Client: Which surface of the target does this binder cover?

Consultant: A patch made mostly of loops on the Ig-like V-type domain of chicken basigin, with acidic, polar and hydrophobic side chains. The structures and outcomes we discuss are all computed predictions, with no measured affinity behind them.

Client: The target sequence is: PQVVAYKKSEHGNEGDVGVLTCKSPSYPPVDHWAWYKSGQTVPLESSAGIYNISRTGNKTELRILKLNIEQDMGDYSCNGTNMKGSGSATVNLRV

The starting minibinder, 94 residues long, is: SRLRNLARRLANRAEAILRYFKKGRVTLKQAEKEIENMAKQILRFAKRRGLLTKEFRRKIKRFVRDFKRILRKYAKEGKGGDKELKRLIKKLLS

Predicted starting complex, target first:
């Protein structure tokens, strides 16, 4: 599927919620979304107080619930998979 | 505390790694590398901020060692690990 970032660069203030969004207008629709921080092989997962990952329609959102400049700044990728294959996009987060 | 927040991030990463490892989506080698890298990053950040103590370093290194033991035991037996990880996390955050 075709996967695009809503914005290729997002920013937030330390202590606030950071929001990164990807979308895919492709048919068939994306079956599975995953979010990665650059350099990591295991995707991020929702957890109390750290990340919230959600899906609405053809979009997926990664919320980082309390931004820390040293821990959270950098590149993230979203990966969307459907029966025809996978697509990905990169979002840079500035804190 | 700031050190507790860093430890919470390591705990969260360990939970994700174990889950993906149990699903067969990462190898033992990859899982071990992932937790090692996170621990290195956490210790580096603590040092840069002047927060690193011998006690914290010891806690982080022991957590990583024990987590790898959980991964290796699962690799041999094909079951378990969740209760042990919860225990390790309690010690880490205590």
């Amino acid at each position: 599927p075709q996967v695009v970032a809503y914005k290729k660069s997002e920013h937030g203030n330390e202590g606030d919620v950071g929001v990164l969004t990807c979308k895919s207008p492709s048919y068939p629709p994306v079956d599975h979304w995953a979010w990665y921080k650059s350099g990591q092989t295991v995707p991020l997962e929702s957890s109390a107080g750290i990340y919230n990952i959600s899906r609405t329609g053809n979009k997926t959102e990664l919320r980082i619930l309390k931004l820390n400049i040293e821990q959270d700044m950098g590149d993230y990728s979203c990966n969307g998979t459907n029966m025809k294959g996978s697509g990905s996009a990169t979002v840079n987060l500035r804190v | 505390s700031r050190l507790r927040n860093l430890a919470r991030r390591l705990a969260n990463r360990a939970e994700a790694i174990l889950r993906y490892f149990k699903k067969g989506r990462v190898t033992l080698k990859q899982a071990e590398k992932e937790i090692e890298n996170m621990a290195k990053q956490i210790l580096r950040f603590a040092k840069r901020r002047g927060l690193l103590t011998k006690e914290f370093r010891r806690k982080i290194k022991r957590f990583v060692r024990d987590f790898k033991r959980i991964l290796r035991k699962y690799a041999k037996e094909g079951k378990g690990g969740d209760k042990e990880l919860k225990r390790l996390i309690k010690k880490l955050l205590s």

What happens with glutamine 41 to serine and phenylalanine 45 to asparagine?

Consultant: Swaps are always in the binder, and the residues they contact are the target's. In the second helix, Gln41 has no steady partner, while Phe45 rests against the target's Glu70 and Gln71. Predicted binding is stronger, so both swaps stay. Ser41 hydrogen-bonds to Gln71, and Asn45 bonds to Asn68 while still touching Glu70. Short polar side chains may suit this polar loop, though neither swap can be credited alone.

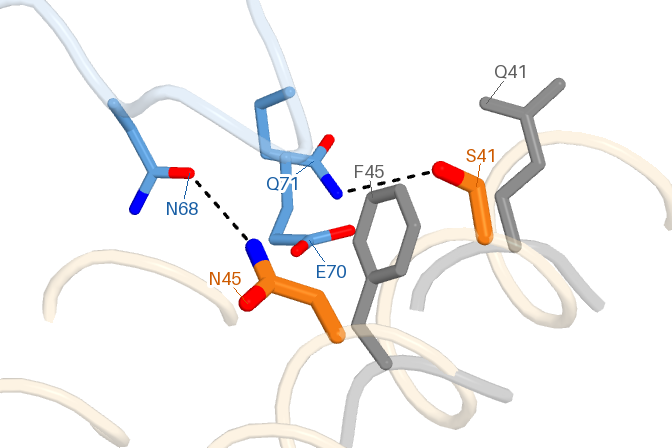
Glutamine 41 to serine and phenylalanine 45 to asparagine, with old side chains gray, new ones orange, and the target's Asn68, Glu70 and Gln71 blue. Each close-up shows one of several predicted models, with close polar atoms joined by dashes; the text counts only contacts that most of the models share.

Client: Building on that, alanine 16 to valine?

Consultant: Ala16, in the first helix, touches the target's Glu45. This design has stronger predicted binding and becomes the best design so far. Val16 reaches Val42 as well, and the binder's Tyr20 gains a hydrogen bond to Glu45. The added methyl groups probably fill space beside hydrophobic Val42.

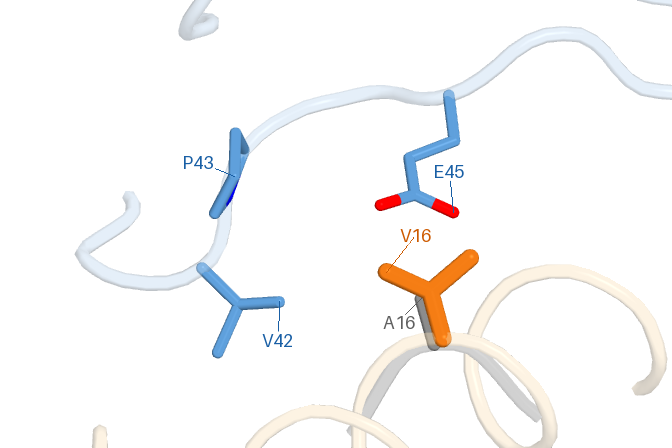
Alanine 16 to valine, beside the target's Val42, Pro43 and Glu45.

Client: And asparagine 45 to tyrosine?

Consultant: Asn45 bonds to the target's Asn68 and touches Glu70. Predicted binding is weaker, so asparagine stays. Tyr45 hydrogen-bonds to Glu14 and Asn68, but the binder's Arg49 loses its salt bridge to Glu70, and its Arg9 comes away from Gln71. The ring may cost its neighbours more than it adds.

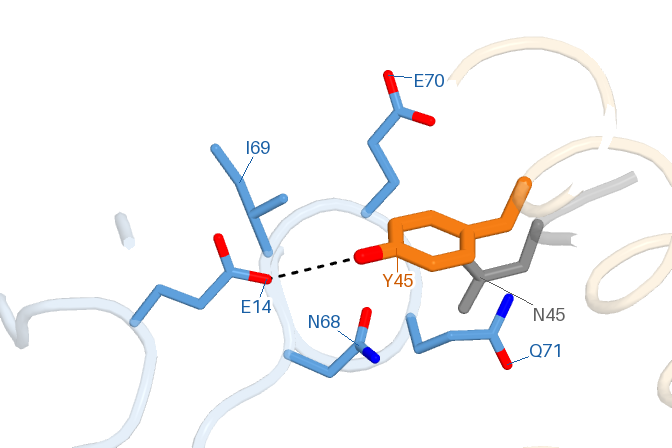
Asparagine 45 to tyrosine, near the target's Glu14, Asn68 and Glu70.

Client: What about leucine 6 to phenylalanine, methionine 38 to leucine and asparagine 45 to glutamine?

Consultant: Leu6 lies against the target's Gln71, Met38 grazes it, and Asn45 bonds to Asn68. Much weaker predicted binding rules this design out. Phe6 still meets Gln71, Leu38 has no steady partner, and Gln45 trades Asn68 for the Glu70 backbone. The binder's Ser41 also loses a bond to Gln71. Disturbed hydrogen bonding is a plausible cause, but the swaps cannot be separated.

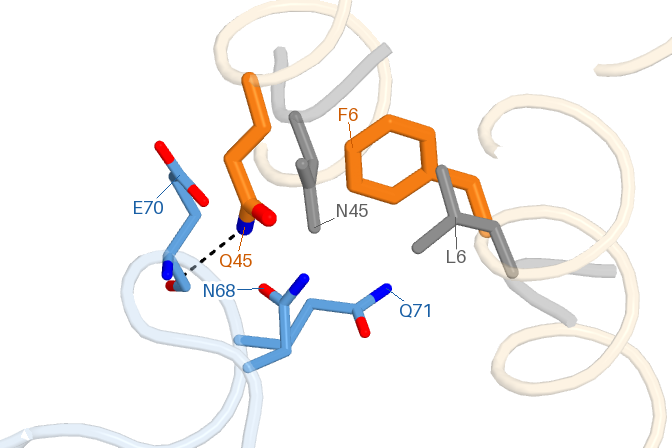
Asparagine 45 to glutamine and leucine 6 to phenylalanine, with the target's Asn68, Glu70 and Gln71.

Client: Arginine 13 to glutamine with valine 16 to lysine?

Consultant: Arg13 hydrogen-bonds to the target's Gln40 and the backbone of Val42 and Pro43, while Val16 touches Val42 and Glu45. Predicted binding is much weaker, and neither swap stays. The binder cannot be placed reliably, so the new contacts are unknown. Losing the arginine's bonds while putting a charge beside Val42 may be too disruptive.

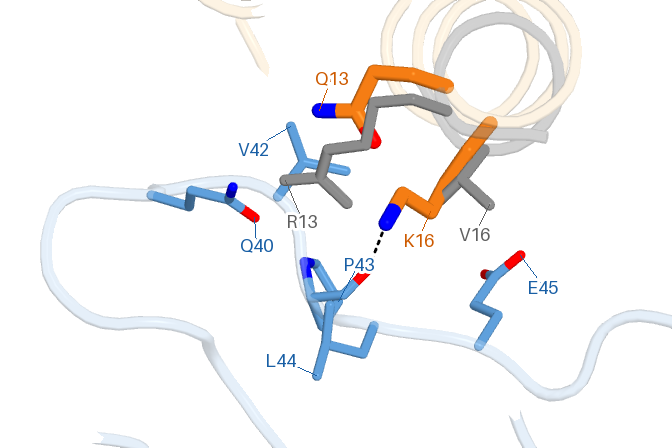
Arginine 13 to glutamine and valine 16 to lysine, with the target's Gln40, Val42 and Glu45.

Client: How about valine 16 to alanine and asparagine 45 to leucine?

Consultant: Val16 sits on the target's Val42 and Glu45, and Asn45 bonds to Asn68. The pair gives much weaker predicted binding and is dropped. Ala16 no longer reaches Val42, and Leu45 touches Glu70 and Gln71 but cannot hydrogen-bond through its side chain. Undoing the earlier valine gain probably explains part of the loss.

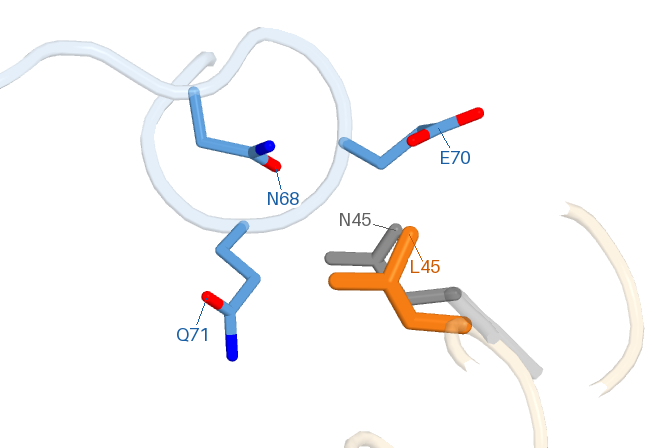
Asparagine 45 to leucine, beside the target's Asn68, Glu70 and Gln71.

Client: What does arginine 9 to glutamine do?

Consultant: Arg9, in the first helix, forms a salt bridge with the target's Asp72, bonds to the Lys66 backbone, and lies against Ile50 and Gln71. Predicted binding becomes much weaker, so arginine stays. Gln9 retains only Ile50, suggesting that this site needs arginine's reach and positive charge.

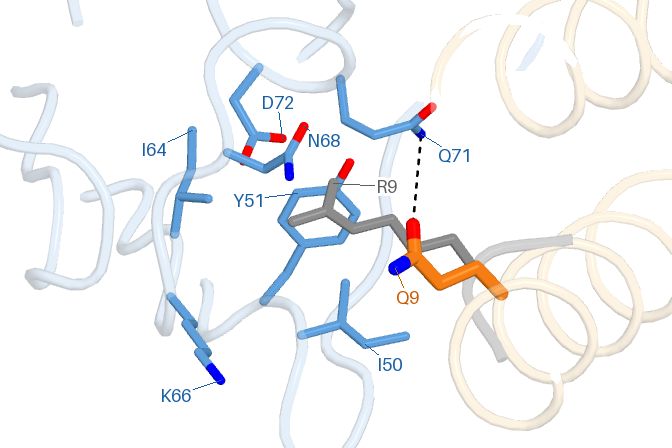
Arginine 9 to glutamine, among the target's Ile50, Lys66, Gln71 and Asp72.

Client: Asparagine 5 to leucine?

Consultant: Asn5, early in the first helix, only brushes the target's Lys66. Predicted binding is about the same, and the swap is not adopted. Leu5 brushes Lys66 too, so the position seems peripheral.

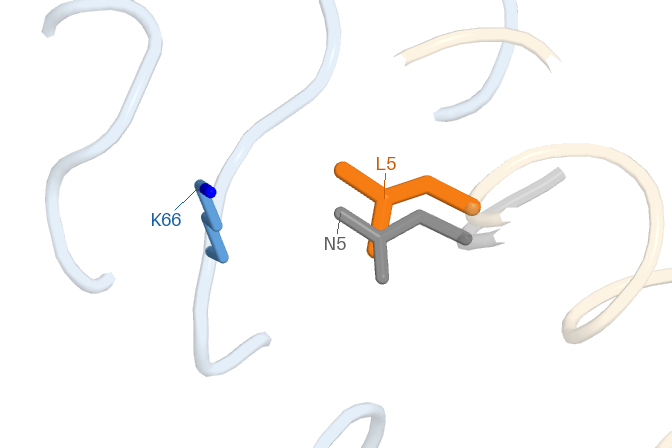
Asparagine 5 to leucine, near the target's Lys66.

Client: And leucine 6 to glutamine with glutamate 34 to aspartate?

Consultant: Leu6 touches the target's Gln71. Glu34, in the second helix, lies along Gln40, Thr41 and Val42, bonding to Thr41's side chain and backbone. This design is set aside, with much weaker predicted binding. Gln6 hardly reaches Gln71, and Asp34 bonds to the Val42 backbone but loses Thr41. Either loss could be responsible.

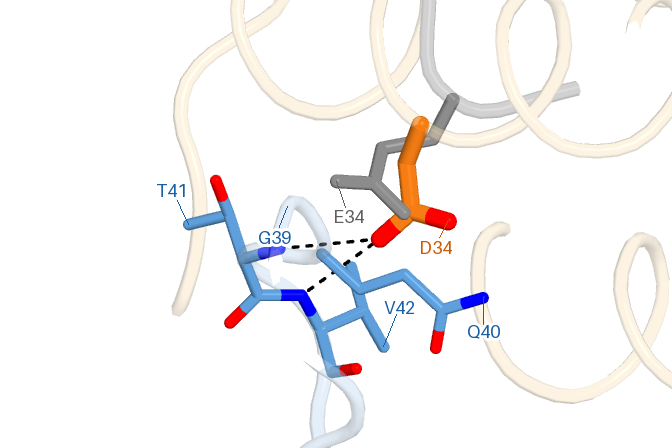
Glutamate 34 to aspartate, beside the target's Gln40, Thr41 and Val42.

Client: What about glutamate 34 to serine alone?

Consultant: That replaces the same partner of the target's Thr41. Predicted binding is much weaker, so glutamate remains. No dependable model of the complex emerges, but serine is plausibly too short to hold this loop.

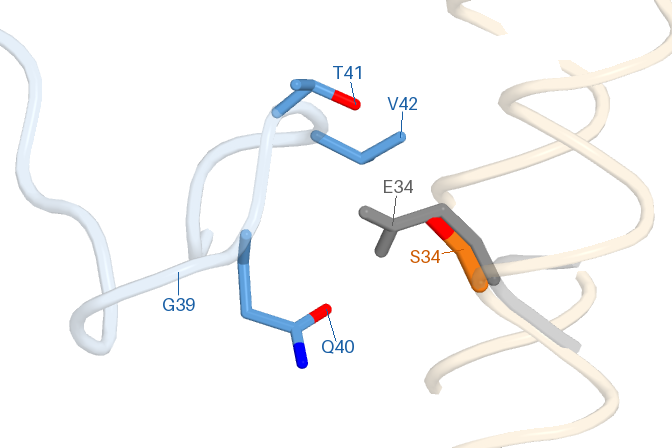
Glutamate 34 to serine, with the target's loop from Gly39 to Val42.

Client: Tyrosine 20 to valine and arginine 48 to asparagine?

Consultant: Tyr20 covers the target's Val42, Pro43 and Glu45 and bonds to Glu45, while Arg48 touches Glu70. The result is weaker predicted binding, and both swaps are dropped. Val20 reaches only Val42. Asn48 still touches Glu70, but the binder's Arg49 loses its salt bridge there. Reduced coverage and less positive charge may both matter.

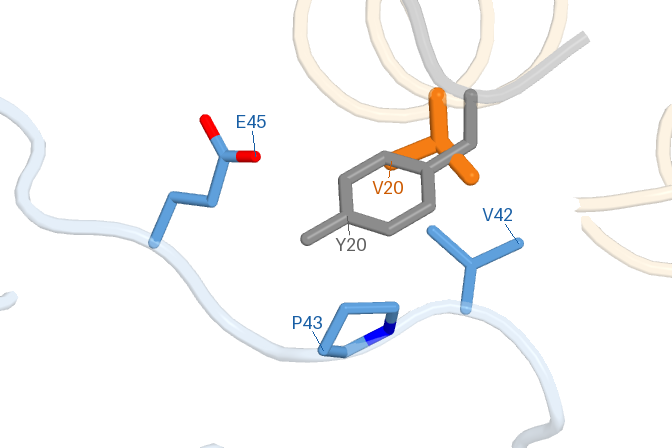
Tyrosine 20 to valine, with the target's Val42, Pro43 and Glu45.

Client: How does glutamine 30 to asparagine fare?

Consultant: Gln30, in the second helix, grazes the target's Thr41. Predicted binding is stronger, making this the best design so far. Asn30 also only grazes Thr41, so its own contact doesn't explain the gain. The effect may be indirect: the binder's Val26 now touches Val42, and its Glu34 bonds to that residue's backbone.

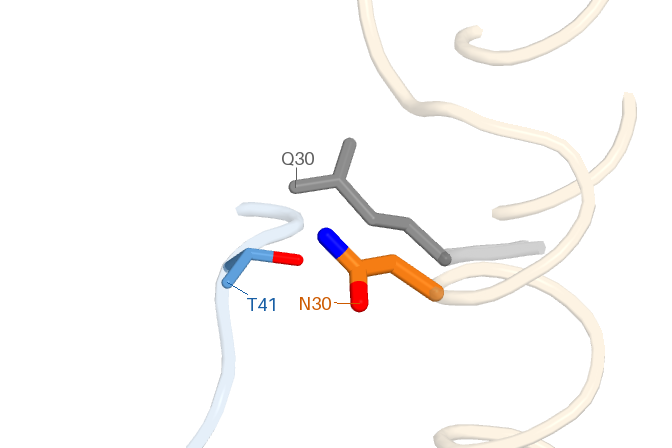
Glutamine 30 to asparagine, near the target's Thr41.

Client: What of asparagine 12 to serine, methionine 38 to glutamate and asparagine 45 to tyrosine?

Consultant: Asn12 bonds to the target's Ser47 and touches Ile50, Met38 grazes Gln71, and Asn45 bonds to Asn68. Together the swaps give stronger predicted binding, and all carry forward. Ser12 keeps the Ser47 bond, Glu38 brushes Gln40 and Gln71, and Tyr45 bonds to Glu14 while resting on Asn68 and Ile69. Tyrosine alone is unfavorable in the earlier design, so either its surroundings now suit it or the other swaps outweigh its cost.

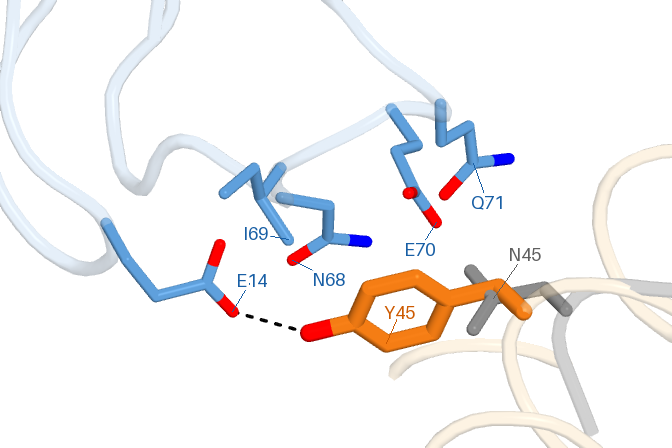
Asparagine 45 to tyrosine, with the target's Glu14, Asn68 and Ile69.

Client: Arginine 13 to leucine, glutamate 15 to arginine and arginine 48 to tyrosine?

Consultant: Arg13 bonds to the target's Gln40, Val42 and Pro43, Glu15 has no steady partner, and Arg48 now forms a salt bridge with Glu70. Predicted binding comes out weaker, so none stays. Leu13 only skims Gln40, Arg15 finds no lasting contact, and Tyr48 lies on Ile69 and Glu70 without the charge pairing. The lost polar contacts may account for it.

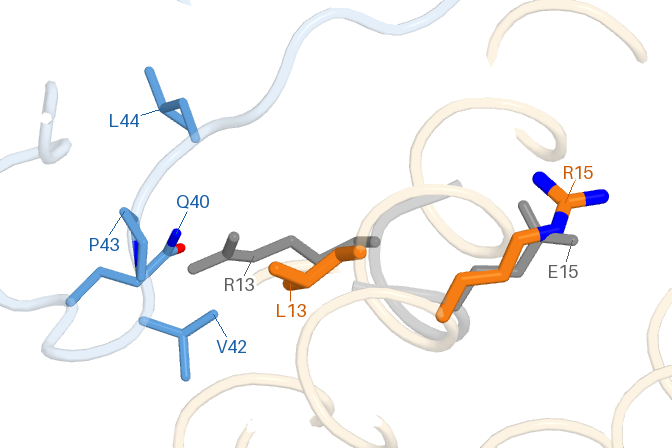
Arginine 13 to leucine and glutamate 15 to arginine, with the target's Gln40, Val42 and Pro43.

Client: And arginine 19 to lysine, asparagine 30 to lysine and glutamate 34 to tyrosine?

Consultant: Arg19 forms a salt bridge with the target's Glu45, Asn30 grazes Thr41, and Glu34 bonds to Thr41 and Val42. Predicted binding is essentially unchanged, and the best design so far stands. Lys19 keeps the salt bridge, Lys30 stays marginal, and Tyr34 still bonds to Thr41. Preserving those interactions probably makes the swaps tolerable.

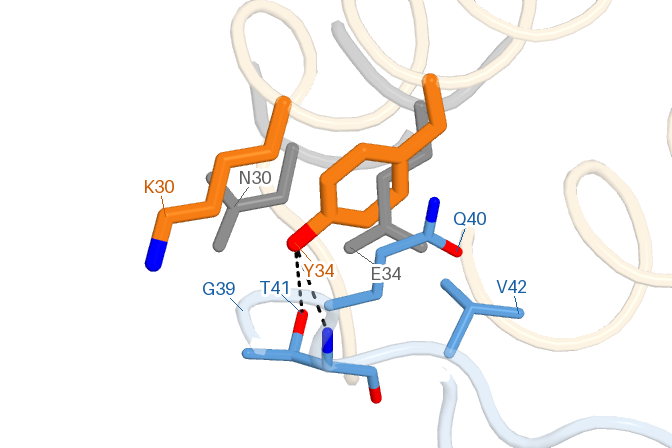
Glutamate 34 to tyrosine and asparagine 30 to lysine, beside the target's Gln40, Thr41 and Val42.

Client: What about arginine 8 to asparagine, arginine 13 to leucine and glutamate 34 to aspartate?

Consultant: Arg8 bonds to the backbone of the target's Ala48, while Arg13 and Glu34 hydrogen-bond along the loop from Gln40 to Pro43. Predicted binding is stronger, and the swaps are kept. Asn8 brushes Ala48 and Ile50, and Leu13 rests on Gln40. This time Asp34 bonds to Thr41 as well as Val42. The binder's Val16 gains contact with Val42, and its Val26 and Asn30 with Thr41. Shorter side chains may together let the loop settle closer, though no swap is isolated.

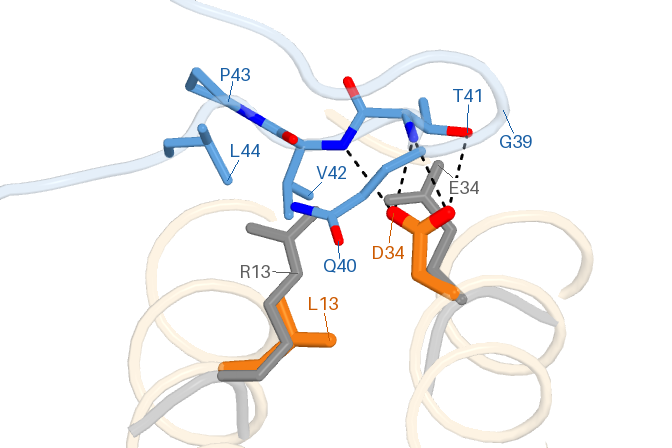
Glutamate 34 to aspartate and arginine 13 to leucine, along the target's loop from Gly39 to Leu44.

Client: Which design is best overall?

Consultant: That one, with much stronger predicted binding than the start and a confidently modelled interface. Its sequence is: SRLRNLANRLASLAEVILRYFKKGRVTLKNAEKDIENEAKSILRYAKRRGLLTKEFRRKIKRFVRDFKRILRKYAKEGKGGDKELKRLIKKLLS

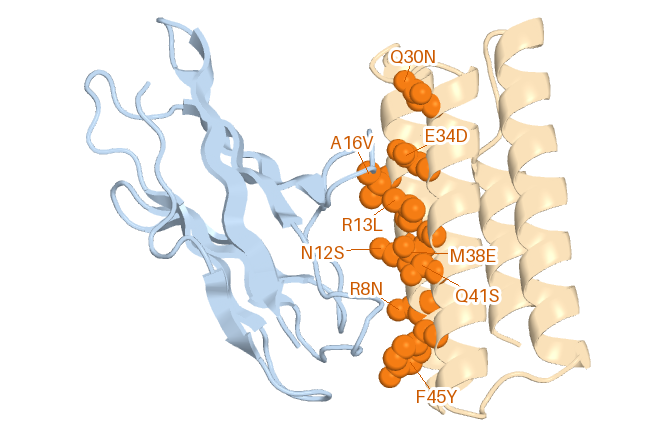
The whole final complex, with the target pale blue, the binder pale orange, and side chains that differ from the start as orange spheres.

Client: So what does this target want from a binder?

Consultant: The predictions favor arginine at binder position 9, reaching the target's Asp72, and a side chain at 34 that hydrogen-bonds to Thr41. Glutamate, tyrosine or, in a suitable setting, aspartate can do that. They favor valine at 16 and tyrosine at 20 over the target's Val42, with positive charges at 19 and 48 facing Glu45 and Glu70. Small polar residues fit at 12 and 41, bonding to Ser47 and Gln71. Positions 13 and 45 depend on their neighbours, accepting leucine and tyrosine in some combinations.

The predictions argue against glutamine at 9, serine at 34 and shrinking 16 to alanine. Less certainly, since these come with other swaps, they also disfavor lysine at 16 and leucine or glutamine at 45.